Mutating a minibinder against an Activator of Hsp90 ATPase homologue

The target is a bacterial Activator of Hsp90 ATPase homologue 1/2-like C-terminal domain-containing protein.

Target sequence, possibly a single domain: MILARESNPEREVVITRLIDVPRERLFRAWTDPVHLMKWWGPHGFTVPVCELDLRPGGAYRIVMRGPDGTDYPVKGVYREIAPPERLVMTDNCSELPEQWHDQLNPGRDRVAGRPALETLSTVIFEQQGERTKLTIRSLFKSASLRDAMVGMGRIEGWTESLEKLESLLAPEKAA

Starting binder sequence: SDRFIYIDIEGDFSKEEIQEIAFEVLDKVADDNSNISIFVFDLSDDDDLIGYLSYGNGSYYWDINGEYLEEYR

Folding the sequences together gives this model.
Amino acid sequence: MILARESNPEREVVITRLIDVPRERLFRAWTDPVHLMKWWGPHGFTVPVCELDLRPGGAYRIVMRGPDGTDYPVKGVYREIAPPERLVMTDNCSELPEQWHDQLNPGRDRVAGRPALETLSTVIFEQQGERTKLTIRSLFKSASLRDAMVGMGRIEGWTESLEKLESLLAPEKAA
Amino acid sequence: SDRFIYIDIEGDFSKEEIQEIAFEVLDKVADDNSNISIFVFDLSDDDDLIGYLSYGNGSYYWDINGEYLEEYR
């Protein structure tokens, strides 16, 4: 059986935000590690490691550090880089602390290891006059994984990171 | 404009057959000004998302089972 359709909301999270800068500046904020390390992560987090191999198939690695000093390493692979309008990358959380995995899946089988938690994110930068409509579309491997990630604050985490990004790019709008 | 297409498959398909299905769908929907993302789900597998095909600006790439493949034209 083969079926094709143009929506799959039960496996996706879509975040849309209108940002008062041109898309070239937003694209650079996602692709220049000096910029990315300043805004990536929820409020109170810092980024001691930000390494990007910005090419299709290139790996990236970001370590976020929480207020209590706990490190949250995230890695992934760029699938597509189309400046200044689109980025596609994976987001792999397998290296996050055991407590994070316990919260995500309380019944997990620790002997079997950590499941594949890759999320495919598409970031679209659509120019609207002097502003950019930013869309972040995250596609999860299953509806249950999507729901678990949302329950752990995926949307709130993105919202806080984007607040930091807007403050970084707006000379008079620091929070 | 960006279009997102979700392909559900069920049955015994090789990786090559899944790739052919994804590119056949791309050929049917691609036009001069479309950015196309095609996601392939295997309904007979607990781990649903098995493939991703992206096309835009005259180039494309294909990834199956989370392994990245080089860009093809």
């Amino acid at each position: 059986m083969i079926l094709a359709r143009e929506s799959n909301p039960e496996r996706e999270v879509v975040i849309t935000r209108l940002i008062d800068v041109p898309r070239e500046r937003l694209f650079r904020a996602w692709t220049d590690p000096v910029h990315l390390m300043k805004w990536w992560g929820p409020h109170g987090f810092t980024v001691p490691v930000c390494e990007l191999d910005l090419r299709p198939g290139g790996a990236y690695r970001i370590v976020m550090r929480g207020p209590d000093g706990t490190d949250y390493p995230v890695k992934g692979v760029y699938r597509e880089i189309a400046p200044p309008e689109r980025l596609v990358m994976t987001d792999n959380c397998s290296e996050l602390p055991e407590q994070w995995h316990d919260q995500l899946n309380p019944g997990r089988d620790r002997v079997a290891g950590r499941p594949a938690l890759e999320t495919l994110s598409t970031v679209i930068f659509e120019q609207q006059g002097e502003r950019t409509k930013l869309t972040i579309r995250s596609l999860f491997k299953s509806a249950s994984l999507r729901d678990a990630m949302v329950g752990m604050g995926r949307i709130e985490g993105w919202t806080e990171s984007l607040e930091k990004l807007e403050s970084l790019l707006a000379p008079e709008k620091a929070a | 404009s960006d279009r997102f297409i979700y392909i559900d498959i069920e049955g015994d398909f090789s990786k090559e057959e899944i790739q052919e299905i994804a590119f056949e769908v791309l050929d049917k929907v691609a036009d001069d000004n479309s950015n196309i993302s095609i996601f392939v789900f295997d309904l007979s597998d607990d781990d649903d998302l098995i493939g991703y095909l992206s096309y835009g600006n005259g180039s494309y790439y294909w990834d199956i089972n989370g392994e990245y493949l080089e860009e093809y034209r």

All structures and binding outcomes here are computed predictions, not measurements.

Problem: Would you expect D47W, in the binder's third strand, to destabilise the complex?

Solution: No, predicted stability stays about the same, so the starting design is kept. D47 only grazes target K141, whereas the broad tryptophan ring lies against target R11, L139, F140 and K141. However, binder F39 and F41 lose their respective contacts with target L139 and R11, so the ring may simply trade one set of contacts for another.

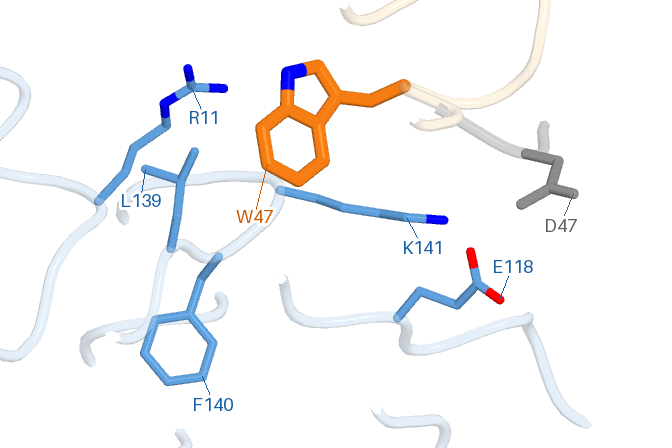
D47W near target R11, L139, F140 and K141, with the old side chain gray, the new one orange and target residues blue. These views use one predicted model apiece and draw its polar contacts as dashes; the text counts only contacts that most of the models share.

Problem: How should I7V+D47Y+S54R rank against the starting design?

Solution: Above it in predicted binding, and all three mutations carry forward. In the first strand, V7 settles against target A4, which I7 only brushed. In the third, Y47 rests on target K141, while R54 exchanges serine's hydrogen bond to target E80 for contact with target R86, despite their like charges. Binder F4 also gains a backbone hydrogen bond to target S7. No single mutation can take the credit.

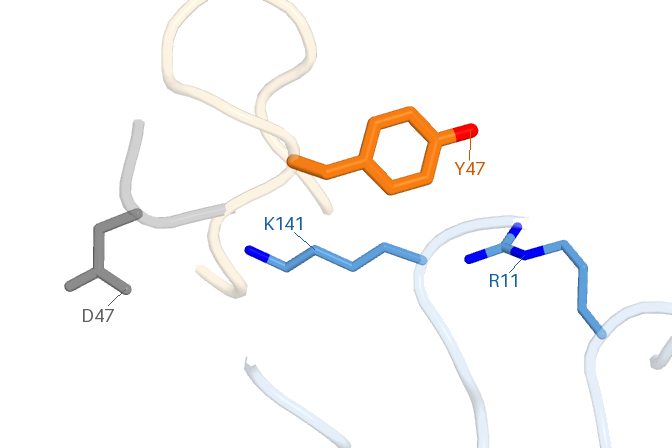
D47Y beside target R11 and K141.

Problem: In short, what is the expected effect of Y47E?

Solution: It is expected to diminish binding relative to the best design so far. Glutamate forms a salt bridge with target R11 but gives up tyrosine's packing against target K141, and binder F4 loses its backbone bond to target S7. The new charge pair apparently cannot cover those losses.

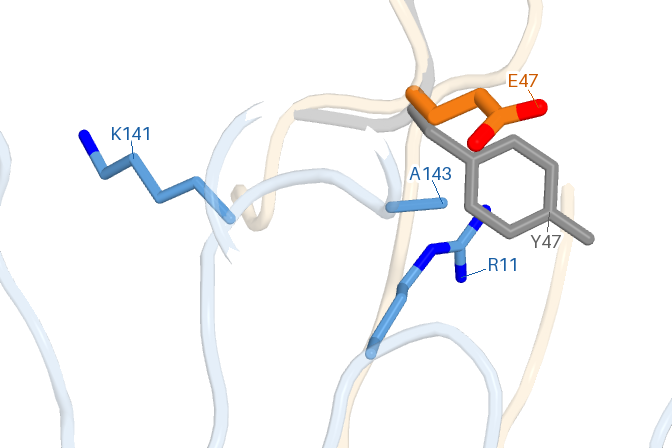
Y47E with target R11, K141 and A143.

Problem: What does I50V do to affinity?

Solution: Predicted affinity is essentially unchanged, and I50 stays. Neither side chain at this third-strand position makes lasting contact with the target, which probably explains why removing a methyl group matters little.

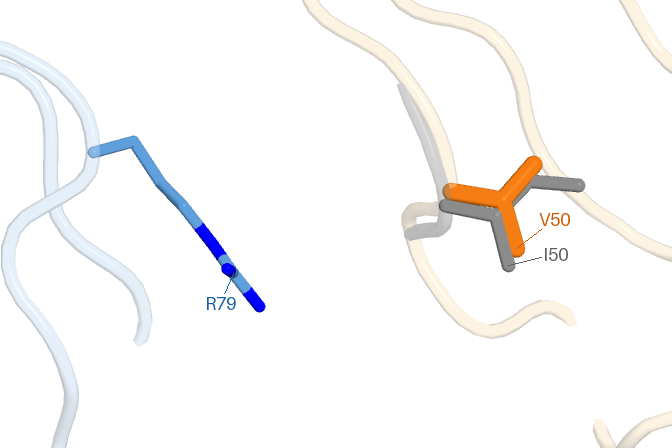
I50V shown with target R79.

Problem: Is Y52M likely to destabilise the complex?

Solution: Yes, the complex is predicted to be less stable. In the third strand, Y52 lies against target E80 and V88 and hydrogen-bonds to that glutamate. Methionine, with neither ring nor hydroxyl, leans on target R79 instead. This partly charged, partly greasy patch seems to suit tyrosine's mixed character.

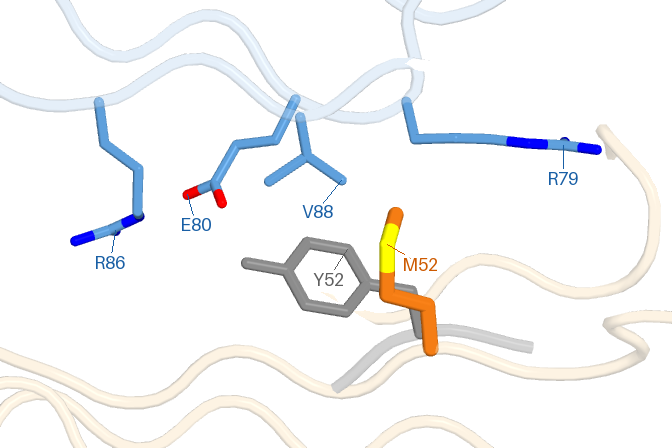
Y52M among target R79, E80, R86 and V88.

Problem: Where should F4K+F13Y+F39I rank against the best design so far?

Solution: Far below it in predicted binding. First-strand F4 normally covers target T122, I124 and R137, loop residue F13 meets target I2, and second-strand F39 sits on target V88 and L120. The mutant cannot be placed reliably on the target, so its contacts are unknown. Disturbing this largely hydrophobic packing is a plausible cause, though the three effects cannot be separated.

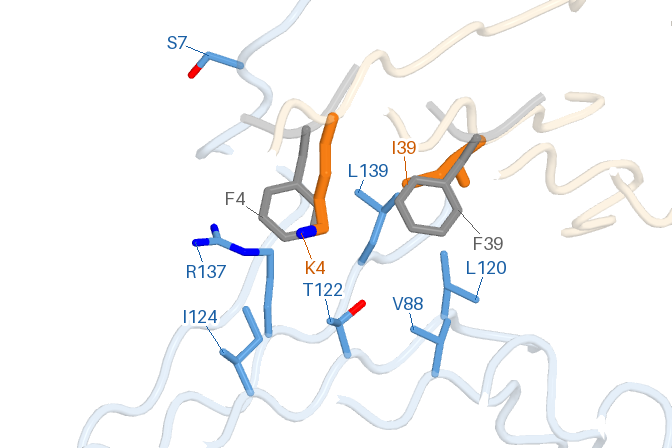
F4K+F39I with target V88, L120, T122, I124 and R137.

Problem: Briefly, what should we expect from I21M+Y52W+Y61K?

Solution: Binding is expected to diminish greatly. In the first helix, M21 keeps isoleucine's contact with target I2. W52 touches target R79, E80 and V88 but lacks tyrosine's hydrogen bond to E80. In the fourth strand, Y61 lay against target R79 and E80 and hydrogen-bonded to the R79 backbone, whereas K61 finds no regular partner. Losing both tyrosines may explain much of the drop.

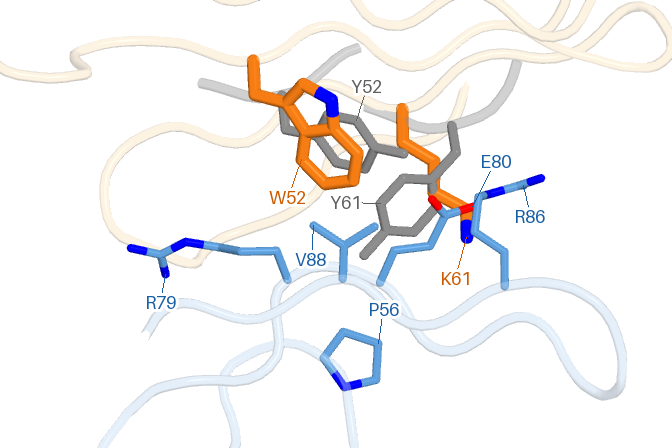
Y52W+Y61K near target R79, E80 and V88.

Problem: How does E10D affect affinity?

Solution: Modelled affinity hardly moves, so E10 is kept. Both first-strand residues touch target M1 and form a backbone hydrogen bond with it. That bond uses no side-chain atoms, which is presumably why a shorter acid serves equally well.

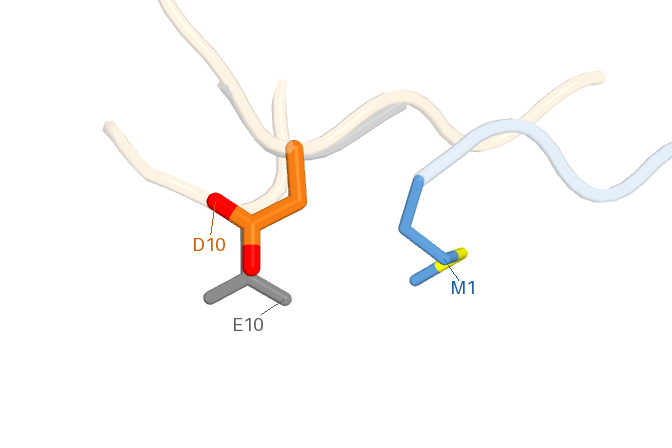
E10D next to target M1.

Problem: Would you expect L49I to destabilise the complex?

Solution: Yes, computed stability falls. Third-strand L49 rests against target R79, while isoleucine makes a backbone hydrogen bond with that residue and packs against target L120. Binder Y52 loses contact with target V88, and binder F4 loses its backbone bond to target S7. Branching closer to the backbone may unsettle the surrounding fit.

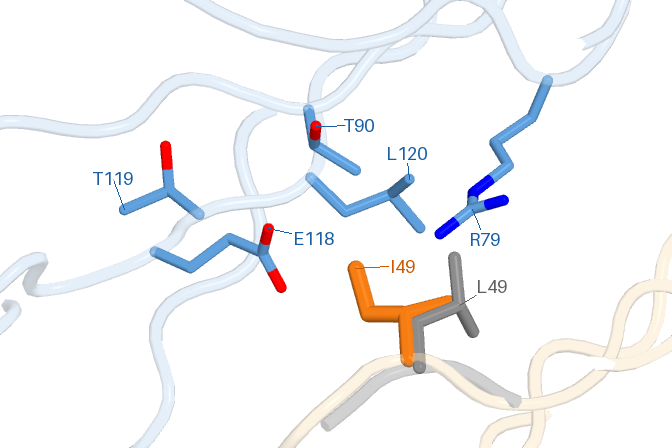
L49I with target R79, T90, E118 and L120.

Problem: How should R3S+E10R+L49F rank against the best design so far?

Solution: Below it in predicted binding. In the first strand, S3 loses arginine's salt bridge to target E6, while R10 preserves the contacts with target M1 despite reversing the charge. F49 extends leucine's reach from target R79 to T90 and L120 as well. Binder I5 also parts from target E6, and binder F4 loses its bond to target S7, so a looser first strand may outweigh the added packing.

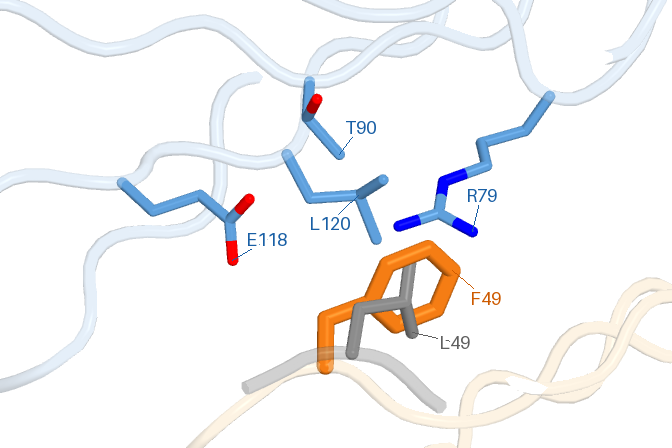
L49F among target R79, T90, E118 and L120.

Problem: What is the expected effect of D2M?

Solution: Weaker binding is expected. Both first-strand side chains touch target I124, so the local contacts do not explain it. The cost may be indirect: binder R3 stops packing against target E6, and binder F4 again loses its backbone bond to target S7.

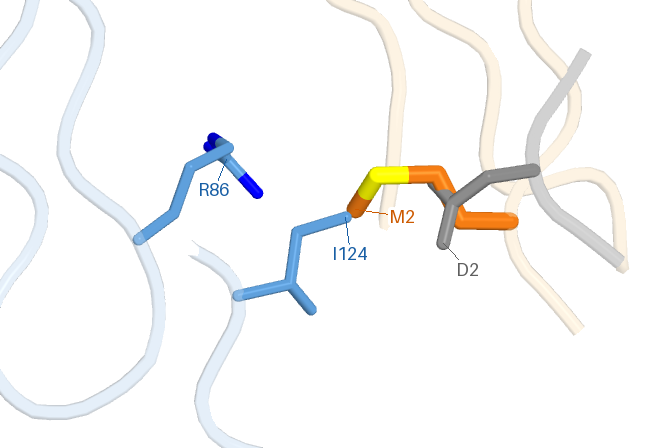
D2M beside target R86 and I124.

Problem: What does D48K do to affinity?

Solution: It raises predicted affinity and joins the best design so far. Third-strand D48 forms a salt bridge with target K141 but sits close to the negatively charged target E118. Lysine gives up that bridge and only skims E118, so the gain probably reflects relief from repulsion more than any firm new contact.

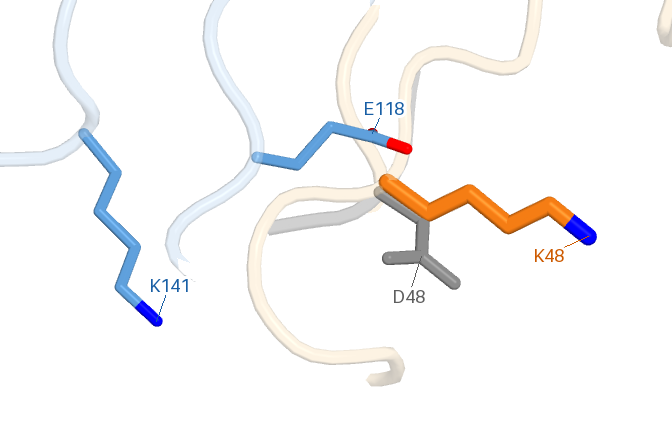
D48K with target E118 and K141.

Problem: Would G66S, in the binder's second helix, destabilise the complex?

Solution: No, the complex is predicted to be more stable, and S66 carries forward. Glycine only brushes target R79, and serine has no persistent target contact. Elsewhere, binder K48 gains a salt bridge with target E118 and binder D63 packs against target R79, although contacts with target I124 and P56 are lost. Serine is less flexible than glycine and might steady the binder, but its own contacts offer no explanation.

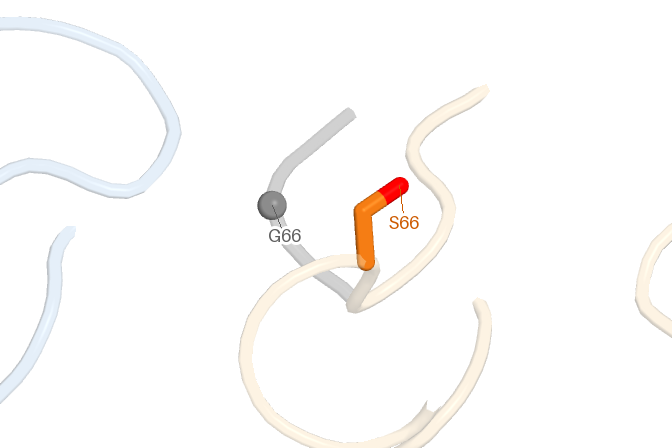
G66S, with no target residue close enough to be drawn.

Problem: Where should Y61K alone rank against the best design so far?

Solution: Below it in computed binding. Tyrosine hydrogen-bonds to the backbone of target R79 and lies against target E80. Lysine scarcely reaches that glutamate despite its opposite charge, and binder D63 no longer packs against target R79. The ring and hydroxyl seem more useful than a positive charge, suggesting that Y61K also contributed to the earlier drop with I21M+Y52W+Y61K.

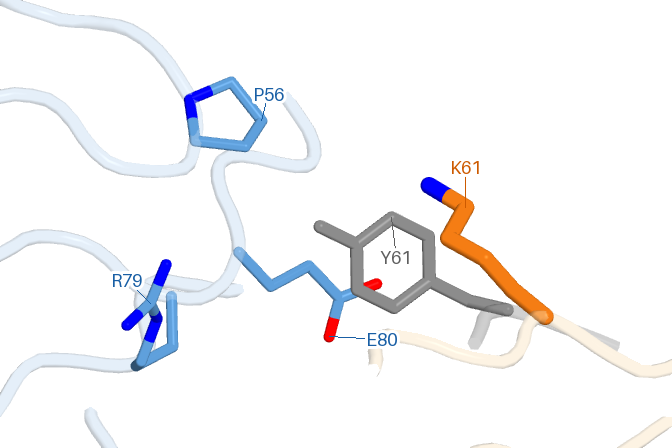
Y61K near target P56, R79 and E80.

Problem: In brief, what effect should D46E+Y61W+E67Y have?

Solution: Much weaker binding is expected. Loop residue D46 has a salt bridge with target K141, but the longer E46 touches target A116 instead. W61 stays on target E80 without tyrosine's bond to the target R79 backbone. In the second helix, Y67 loses glutamate's salt bridge to target R79 and finds no replacement. Binder K48 also loses its bridge to target E118. Together, these losses probably outweigh new polar contacts with target E80 and R86.

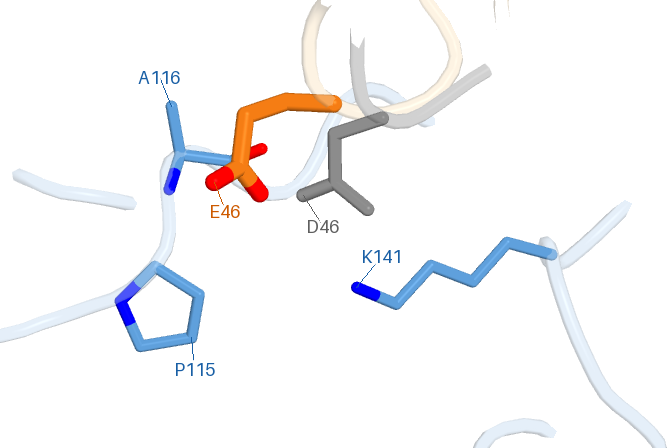
D46E with target P115, A116 and K141.

Problem: What happens to affinity with F4W+F39Y+L43E?

Solution: Predicted affinity drops sharply. Beforehand, binder F4 lies on target T122 and R137, binder F39 on target V88 and L120, and binder loop residue L43 on target M1. No trustworthy bound arrangement emerges for the mutant. Extra bulk, a hydroxyl and a charge could each disrupt this packing, but none is tested separately.

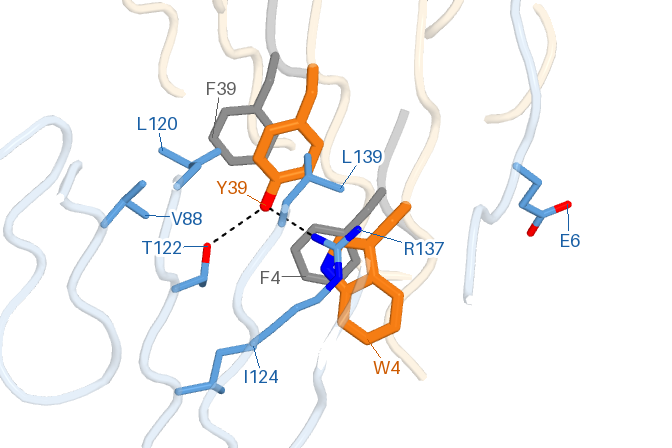
F4W+F39Y with target V88, L120, T122 and R137.

Problem: Would you expect E24D to destabilise the complex?

Solution: No, modelled stability stays about the same, and E24 remains. Neither acid at this first-helix position consistently meets the target, so shortening the side chain likely leaves the interface alone.

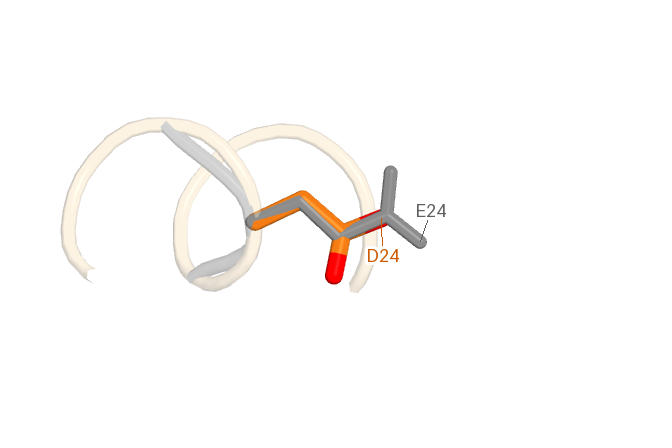
E24D, with no target residue near enough to show.

The best design overall is I7V+D47Y+D48K+S54R+G66S, which is predicted to bind far better than the start.

Its sequence: SDRFIYVDIEGDFSKEEIQEIAFEVLDKVADDNSNISIFVFDLSDDYKLIGYLRYGNGSYYWDINSEYLEEYR

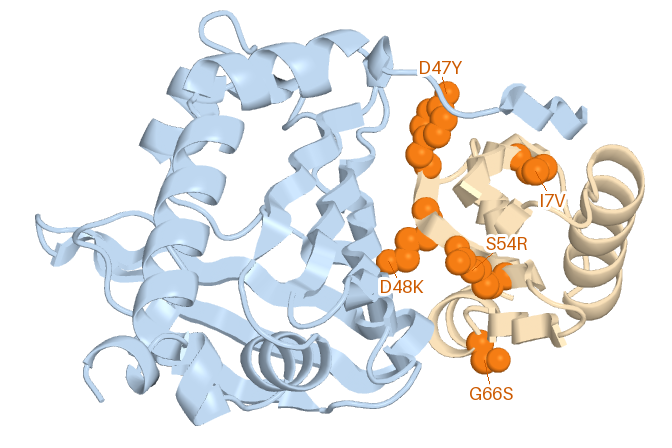
The whole final complex, with the target pale blue, the binder pale orange and side chains that differ from the start as orange spheres.

The predictions favor a binder whose first strand pairs with the target's N-terminal stretch, through backbone bonds from binder F4, Y6, D8 and E10 to target S7, R5, L3 and M1. The side chain at binder position 10 can be shortened, but the other end looks delicate: every design that loses the bond to target S7 fares worse. Keeping binder D2, and the salt bridge from binder R3 to target E6, appears safest.

They also favor hydrophobic packing from binder F4 on target T122 and R137, binder F39 on target V88 and L120, and binder I9, F13 and I21 on target I2. Both designs that replace F4 and F39 fare far worse, although each carries another mutation. Around target R79 and E80, the preference is for leucine over isoleucine at binder position 49, and for tyrosines at 52 and 61, which can both pack and hydrogen-bond.

Finally, the predictions favor matching charge locally: lysine rather than aspartate at binder position 48 near target E118, with binder D46 facing target K141 and binder D63 and E67 facing target R79. Tyrosine is preferred to glutamate at binder position 47, and serine to glycine at 66. They argue against giving up a well-seated aromatic ring for a charge, even where a salt bridge looks within reach.